Scientist: The target is the flavin reductase-like, FMN-binding protein from Erythrobacteraceae.

Target sequence: MRHVAATVYAVTTTLDGQNYGIIATAVSSLSFDPPSLLACINRDASLHDPLTKAERFCINILGLSNRDVAEHFVSPDLDRFAVGDWKEHQGVPILQSAQSSLICTVADRHAFGTHTIFIGALIEASHREDATPLTYFDRNYIDISAAPERQRSA

Starting minibinder: NRLEEQARVARNFIREHQQFVRDYRQMGRDGDITQAELRAIEAELLGQIAAVKSLLQKVEDKIAAQ

Predicted structure:
Amino acid sequence: MRHVAATVYAVTTTLDGQNYGIIATAVSSLSFDPPSLLACINRDASLHDPLTKAERFCINILGLSNRDVAEHFVSPDLDRFAVGDWKEHQGVPILQSAQSSLICTVADRHAFGTHTIFIGALIEASHREDATPLTYFDRNYIDISAAPERQRSA
Amino acid sequence: NRLEEQARVARNFIREHQQFVRDYRQMGRDGDITQAELRAIEAELLGQIAAVKSLLQKVEDKIAAQ
Repeated sequence: MRHVAATVYAVTTTLDGQNYGIIATAVSSLSFDPPSLLACINRDASLHDPLTKAERFCINILGLSNRDVAEHFVSPDLDRFAVGDWKEHQGVPILQSAQSSLICTVADRHAFGTHTIFIGALIEASHREDATPLTYFDRNYIDISAAPERQRSA
Repeated sequence: NRLEEQARVARNFIREHQQFVRDYRQMGRDGDITQAELRAIEAELLGQIAAVKSLLQKVEDKIAAQ
């Protein structure tokens, strides 16, 4: 059986006192000198329009311990930030328990078609050595240390 | 060279996501996902690929202007 796996991110920002965020997989390091990255965001996503105006954003690389946050974050009728150890830092929401938190200034925006690519210049990073990455796999989140069990979606 | 690194990253992103498209199309053929699910996933991936291809062209133009 064929599987697709991708690292799971929560991309977050604050605009006018309101927190915004989405779960994303289309995130990549772009350069490391100076450190920069891209996030490719659908124009229909709730984060998109706020991020076109925001000065900063955070890329939260989710670990296995953040599964409840990831699952809660996709519920459109709920406060996305009610679950997880979110804190304001450098003007953006960061998940303190994330595998990594990468705070960026928005350095450029490249809109094309249904998406906008947001390019961030890294200003601060934190990283946990003990975290196991959360992987999106066949529309389920999995514990890669416990693979190959597909029934471990919760 | 920073621009060359950015181009390489964009090319890798495109290749990886093109593989995702092929994998999801196969899952649709195998019945692992519905056709409605496949259409939604495919549209998202193709949109991401198109945006990154556009960015890659911008980077390549800058490299050529050096």

All structures and binding effects here are inferred by computation, not observed.

What does Asp23Glu do in the binder's first helix?

Colleague: It leaves the score essentially unchanged. Asp23 forms a salt bridge with target Arg2 and rests against target Val4, while the longer glutamate keeps only the Val4 contact. That suggests the bridge is dispensable. The starting design remains the parent sequence.

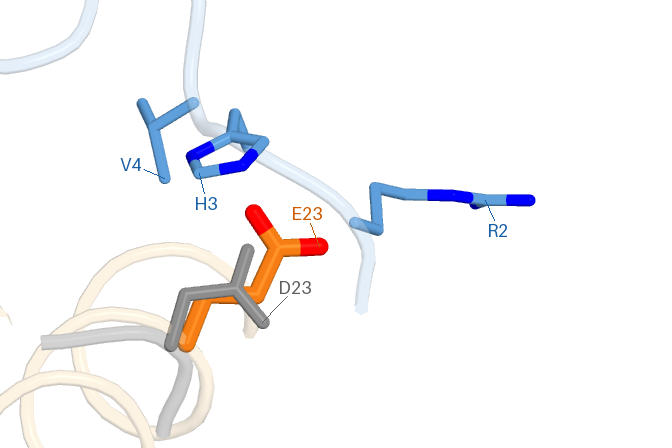
Asp23Glu near target Arg2, His3 and Val4, with the old side chain gray, the new one orange and target residues blue. Dashes in these pictures mark polar contacts in a single prediction; the discussion ignores those that don't recur across predictions.

Scientist: And Asp23Tyr/Gln48His, one mutation in each helix?

Colleague: That candidate is inferior by the score. Tyr23 trades the salt bridge for packing on target Met1, Arg2 and Val4, and hydrogen bonds to the Arg2 backbone. His48 keeps glutamine's contacts with target Ala26, Cys40 and His115, adding a hydrogen bond to the last. Binder Tyr24 loses target Val4, however. The added contacts don't pay off, and neither mutation can be singled out.

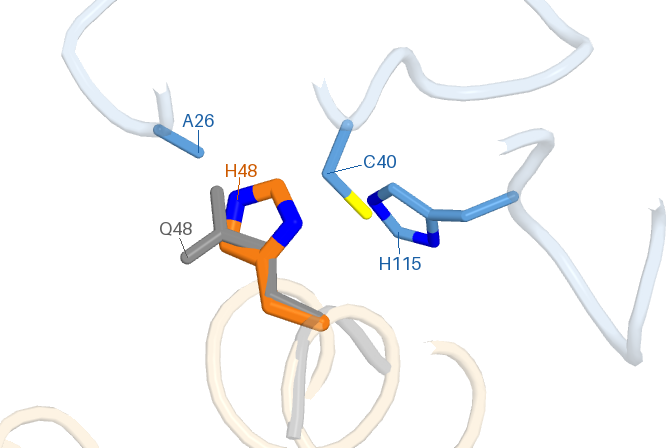
Gln48His beside target Ala26, Cys40 and His115.

Scientist: What about Asp32Glu, in the binder's loop?

Colleague: It gives a predicted gain and joins the parent sequence. Aspartate only grazes target Met1, and glutamate grazes both Met1 and Arg2. A longer acidic side chain might better approach that positive arginine, but such faint contacts don't really explain the gain.

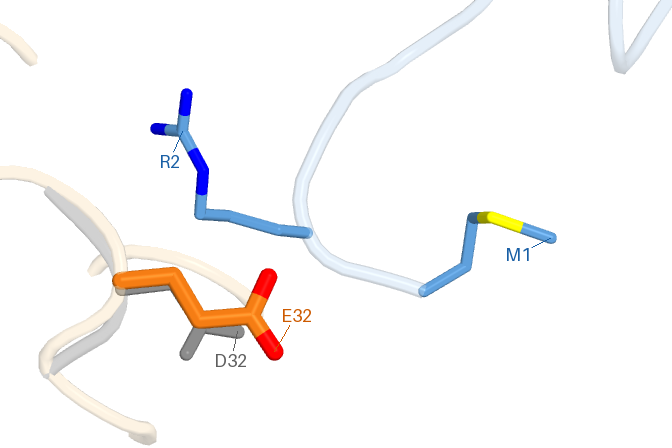
Asp32Glu near target Met1 and Arg2, with the old binder overlaid on the new pose.

Scientist: How does Val9Lys/Ser54Val fare?

Colleague: It brings a large predicted loss. Lys9 leaves valine's hydrophobic partner, target Leu30, to hydrogen bond with the backbone of target Ser31. Ser54 packs against target His110 and Phe112 and hydrogen bonds to His110, whereas valine has no hydroxyl and hardly reaches the histidine. The binder shifts, and its Val52 loses target Ile117. Either mutation could be responsible.

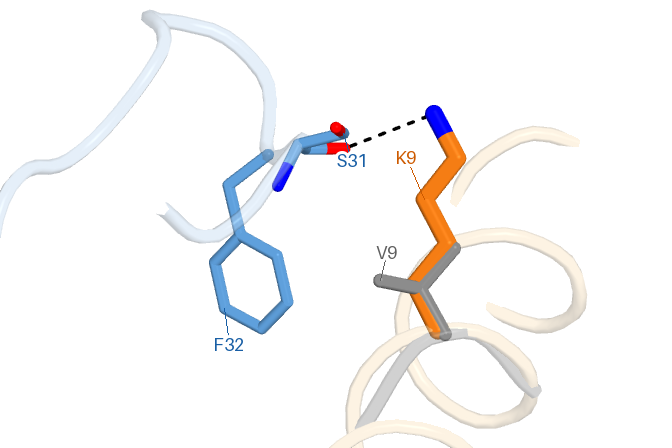
Val9Lys near target Ser31 and Phe32, with the old binder overlaid on the new pose.

Scientist: Suppose the only mutation is Val9Leu.

Colleague: Then the score is about level, and the parent sequence stays. Leucine lies against target Ser31 and Leu37 instead of Leu30. As the pose moves, binder Phe13 picks up target Val27 and Ser28, while binder Gln6 loses Leu30. The larger side chain seems to exchange one set of contacts for a comparable one.

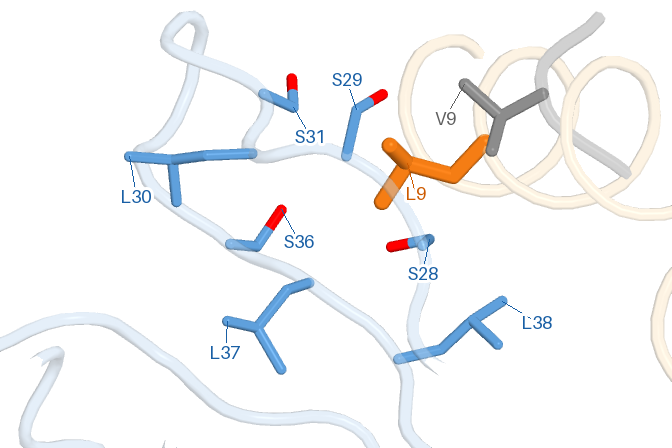
Val9Leu amid target Leu30, Ser31, Leu37 and their neighbors.

Scientist: What happens with Phe13Tyr/Glu44Thr?

Colleague: The candidate is far inferior by the score. Phe13 sits on target Ala26 and Leu38, but tyrosine lies on Ser28 and Leu30 in a shifted pose. In the second helix, Thr44 touches target Cys40 and lacks glutamate's hydrogen bonds to target Asn42 and His115. The tyrosine hydroxyl may suit a nonpolar patch poorly, or threonine may be too short for those bonds.

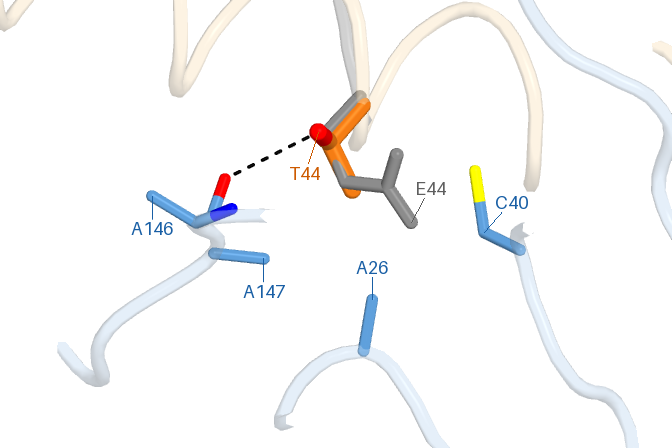
Glu44Thr near target Ala26, Cys40, Ala146 and Ala147, with the old binder overlaid on the new pose.

Scientist: And Phe13Met/Asp30Glu, both in the first helix?

Colleague: This pair is superior by the score, so the parent sequence now carries it along with Asp32Glu. Met13 retains target Ala26 and Leu38 and adds Ser28. Binder Arg2 gains packing on target Phe32 and a hydrogen bond to the backbone of target Asp33, and binder Glu5 takes over target Leu30 from Gln6. Flexible methionine plausibly fits this surface better than a rigid ring. Binder position 30 has no lasting target contact before or after, though its contribution can't be excluded.

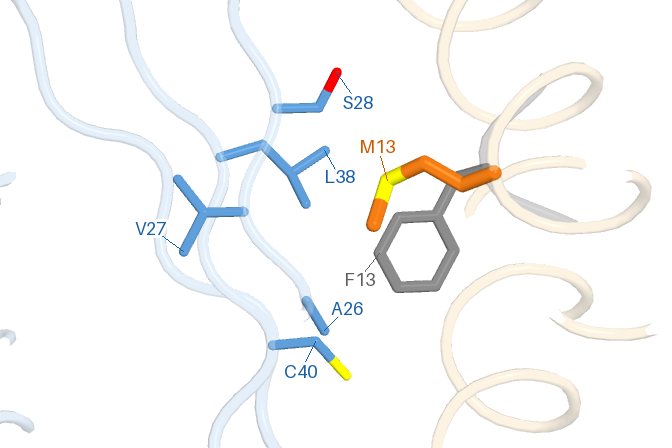
Phe13Met against target Ala26, Val27, Ser28, Leu38 and Cys40.

Scientist: What does Ile41Trp do in the second helix?

Colleague: It produces a predicted loss. Isoleucine makes a hydrophobic contact with target Ile142, which tryptophan abandons for target Met1. The bulky ring may not fit where isoleucine does. Binder Lys58 gains a salt bridge to target Asp108, but at the tip of the first helix Arg2 loses target Phe32 and Glu5 loses target Leu30.

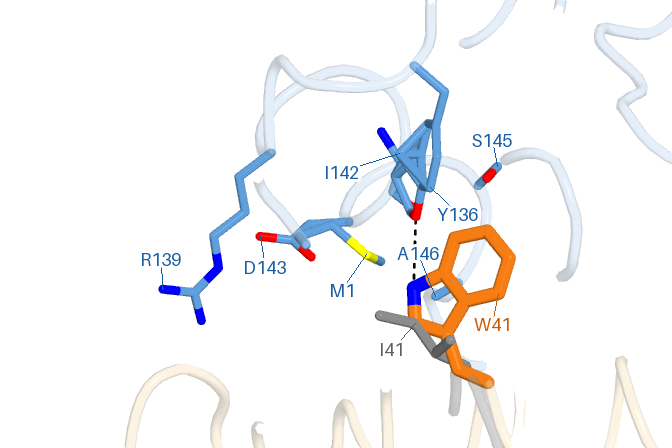
Ile41Trp with target Met1, Arg139, Ile142 and nearby residues.

Scientist: How about Ala50Val/Ala51Leu?

Colleague: The predicted loss is large. In the parent sequence, Ala50 lies against target Phe112 and Ala51 against target Ile117. With both enlarged, no reliable binding pose emerges, so there are no new contacts to describe. Small side chains probably let this helix lie close to the target's strands, although the pair doesn't tell us which position matters.

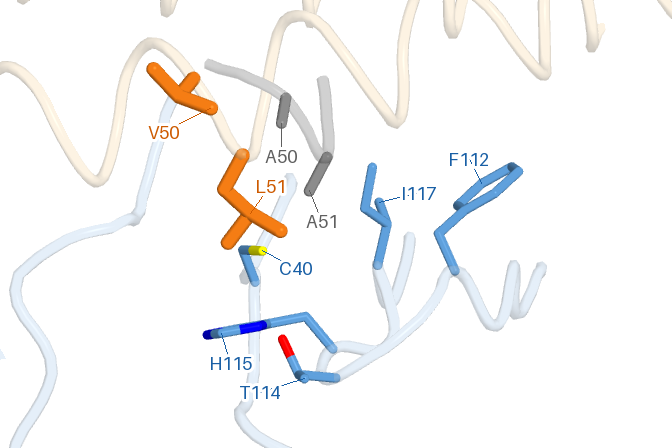
Ala50Val/Ala51Leu near target Phe112, His115 and Ile117.

Scientist: And Gly47Arg, a turn earlier in that helix?

Colleague: By the score, it is much inferior. Glycine just brushes target Thr114 and His115, and arginine packs against Thr114. Far from the mutation, binder Arg2 loses target Phe32 and Asp33, and Glu5 loses target Leu30. I infer that a long, charged side chain here disturbs how the whole binder sits.

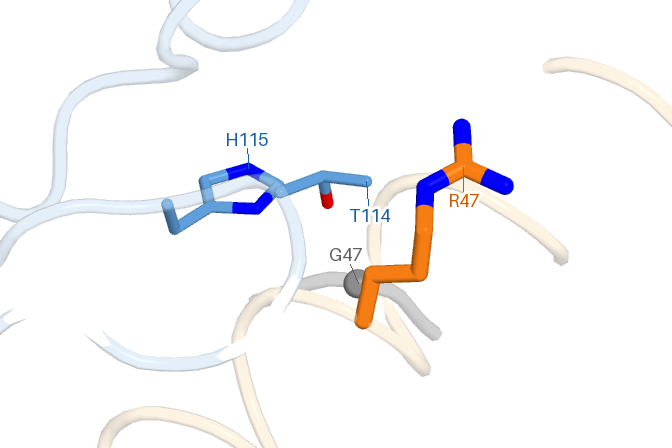
Gly47Arg beside target Thr114 and His115.

Scientist: What does Ala51Tyr do by itself?

Colleague: It causes a large predicted loss. Alanine's methyl group meets target Ile117, while the tyrosine candidate has no dependable pose. Changing position 51 alone is therefore enough to upset the modelled complex. Lack of room is the likely reason, and it would fit the candidate carrying leucine there too.

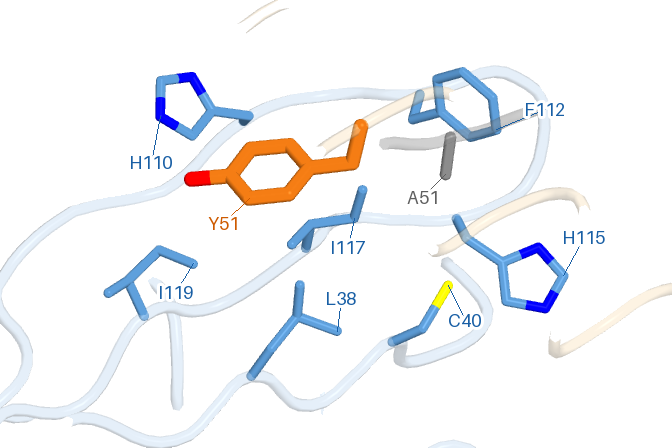
Ala51Tyr among target Leu38, His110, Phe112, Ile117 and their neighbors.

Scientist: Where does Val9Asn/Leu55Tyr come out?

Colleague: Roughly even by the score, so it isn't kept. Asn9 holds on to target Leu30, hydrogen bonds to its backbone and touches target Ser29. Tyr55 keeps leucine's packing on target His110 and Ile117 and extends to Leu30, Leu38 and Ile119, but loses a backbone hydrogen bond with His110. There appears to be room for a ring here, though the two mutations could be offsetting each other.

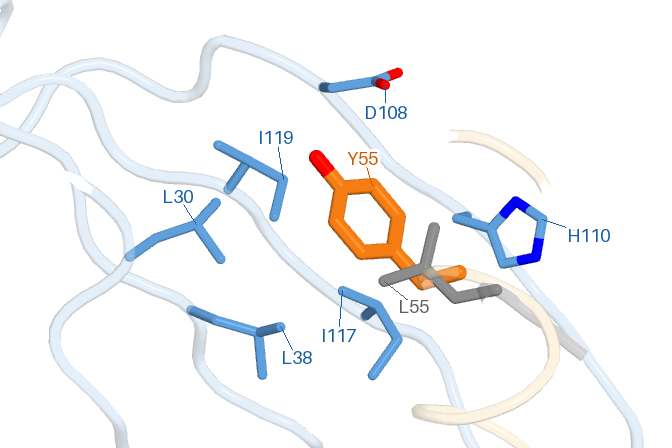
Leu55Tyr near target Leu30, Leu38, His110, Ile117 and Ile119.

Scientist: What about Arg2Met in the binder?

Colleague: That is a predicted loss. Arginine lies against target Phe32 and hydrogen bonds to the backbone of target Asp33. Methionine cannot donate that bond from its side chain and rests on target Pro34 instead. Binder Glu5 and Gln6 also lose contacts in this region, suggesting that arginine helps hold the helix tip against the target's loop.

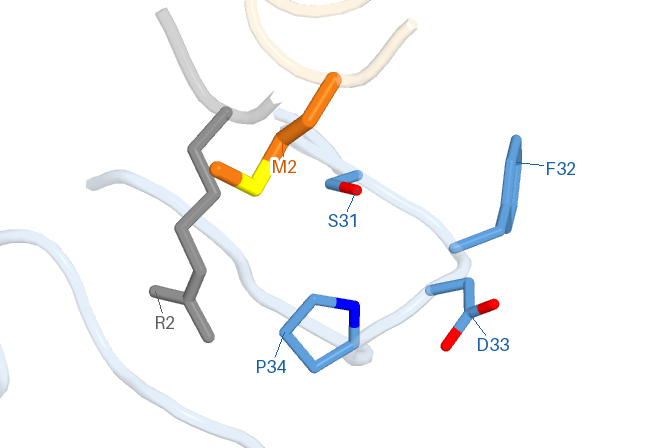
Binder Arg2Met beside target Ser31, Phe32, Asp33 and Pro34.

Scientist: And Ile33Val in the binder's loop?

Colleague: The score hardly moves, and the parent sequence stands. Isoleucine packs against target Arg139, while valine, one carbon smaller, makes no consistent contact. That contact seems to contribute little.

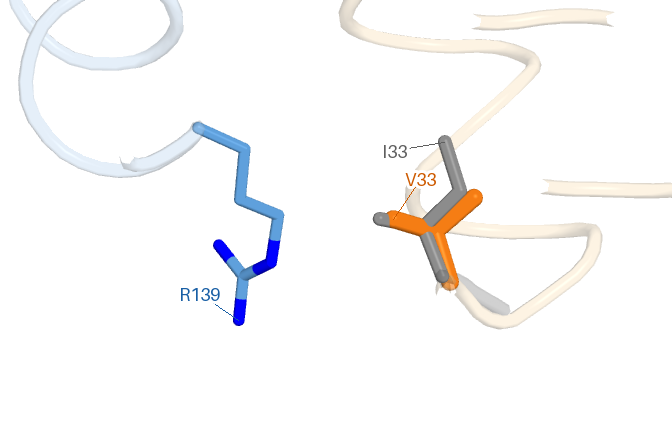
Binder Ile33Val near target Arg139.

Scientist: How does Met13Ile compare?

Colleague: It is far inferior by the score. Isoleucine keeps target Ser28 and Leu38 but loses Ala26, and binder Arg2 and Glu5 give up contacts with the target's loop region. Both phenylalanine and methionine reach Ala26, whereas tyrosine also misses it. So shape and reach seem to matter beyond hydrophobicity, and isoleucine is short and branches next to the backbone.

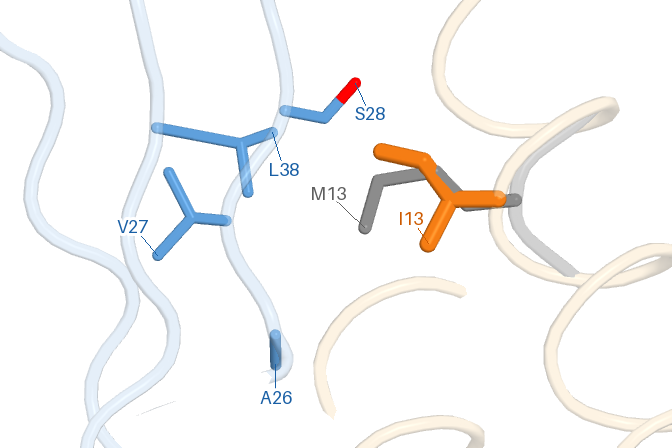
Met13Ile against target Ala26, Val27, Ser28 and Leu38.

Scientist: What is the result of Glu44Leu/Ala50Val?

Colleague: A large predicted loss, with no trustworthy pose. Leucine's side chain cannot make Glu44's hydrogen bonds to target Asn42 and His115, and valine adds bulk where Ala50 meets target Phe112. Each position also changes in an earlier poor candidate, but never alone, so both remain suspects.

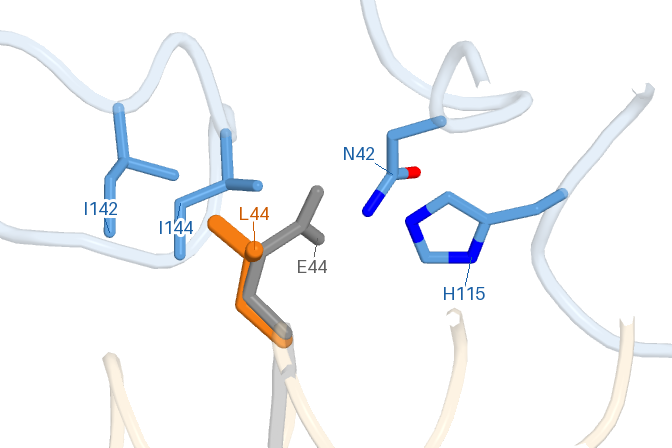
Glu44Leu near target Asn42, His115, Ile142 and Ile144, with the candidate overlaid on the earlier design's pose.

Scientist: And Asp23Leu?

Colleague: It is inferior by the score. In this parent sequence Asp23 only skims target Val4, and leucine packs against it. Yet binder Met13 loses target Ser28, and Glu5 loses target Leu30 and its hydrogen bond to the Ser31 backbone. With glutamate neutral and the tyrosine pair inferior, an acidic residue may suit this spot better than a hydrophobic one, though the local contacts don't show why.

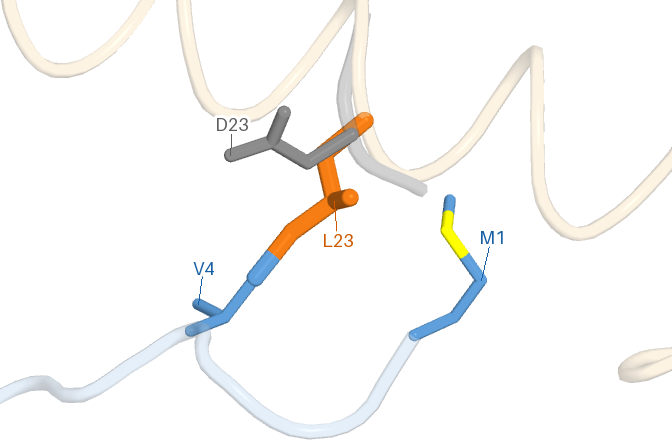
Asp23Leu near target Met1 and Val4.

Scientist: What does Ala50Leu/Leu55Ile give?

Colleague: The prediction is a large loss. Leu50 scarcely meets target Phe112, which alanine packs against. Ile55 still lies on target His110 and Ile117 but lacks the backbone hydrogen bond, and binder Ser54 loses His110 too. Since Tyr55 lacks that backbone bond in a neutral candidate, I suspect bulk at position 50, although isoleucine's branching could contribute.

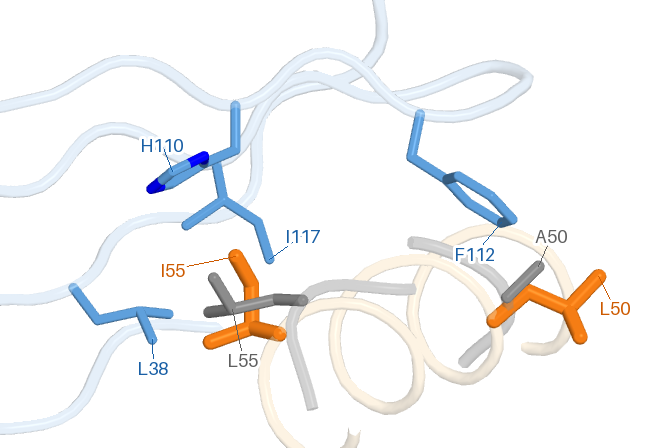
Ala50Leu/Leu55Ile near target Leu38, His110, Phe112 and Ile117.

Scientist: Which design is best overall?

Colleague: The parent sequence carrying Phe13Met/Asp30Glu/Asp32Glu. It is superior to the start by the score, and its interface is predicted with confidence.

Final minibinder: NRLEEQARVARNMIREHQQFVRDYRQMGREGEITQAELRAIEAELLGQIAAVKSLLQKVEDKIAAQ

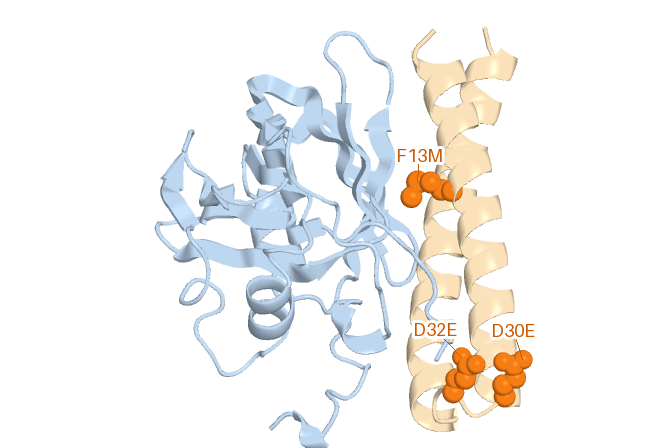
The final complex, with the target pale blue, the binder pale orange and side chains that differ from the start as orange spheres.

Scientist: So what does this target want from a binder?

Colleague: The predictions favor a second helix that lies close to target His110, Phe112, His115 and Ile117, with binder Gly47, Ala51 and probably Ala50 kept small. Around them, they favor retaining Ile41 against target Ile142, Gln48 against target Ala26 and Cys40, and Leu55 against His110 and Ile117. Glu44 and Ser54 supply hydrogen bonds, though the evidence for them, as for Gln48 and Leu55, comes only from paired mutations.

In the first helix, they favor a flexible hydrophobic residue at 13 spanning target Ala26, Ser28 and Leu38, with Arg2 and Glu5 against the target's stretch from Leu30 to Asp33. Acidic residues suit binder positions 23 and 32, while 9 and 33 tolerate conservative changes. The things to avoid are bulk at the small positions or at 41, isoleucine at 13, and replacing hydrogen-bonding side chains with hydrophobic ones. Extra contacts at one position are no guarantee of a predicted gain, as they often come with losses elsewhere.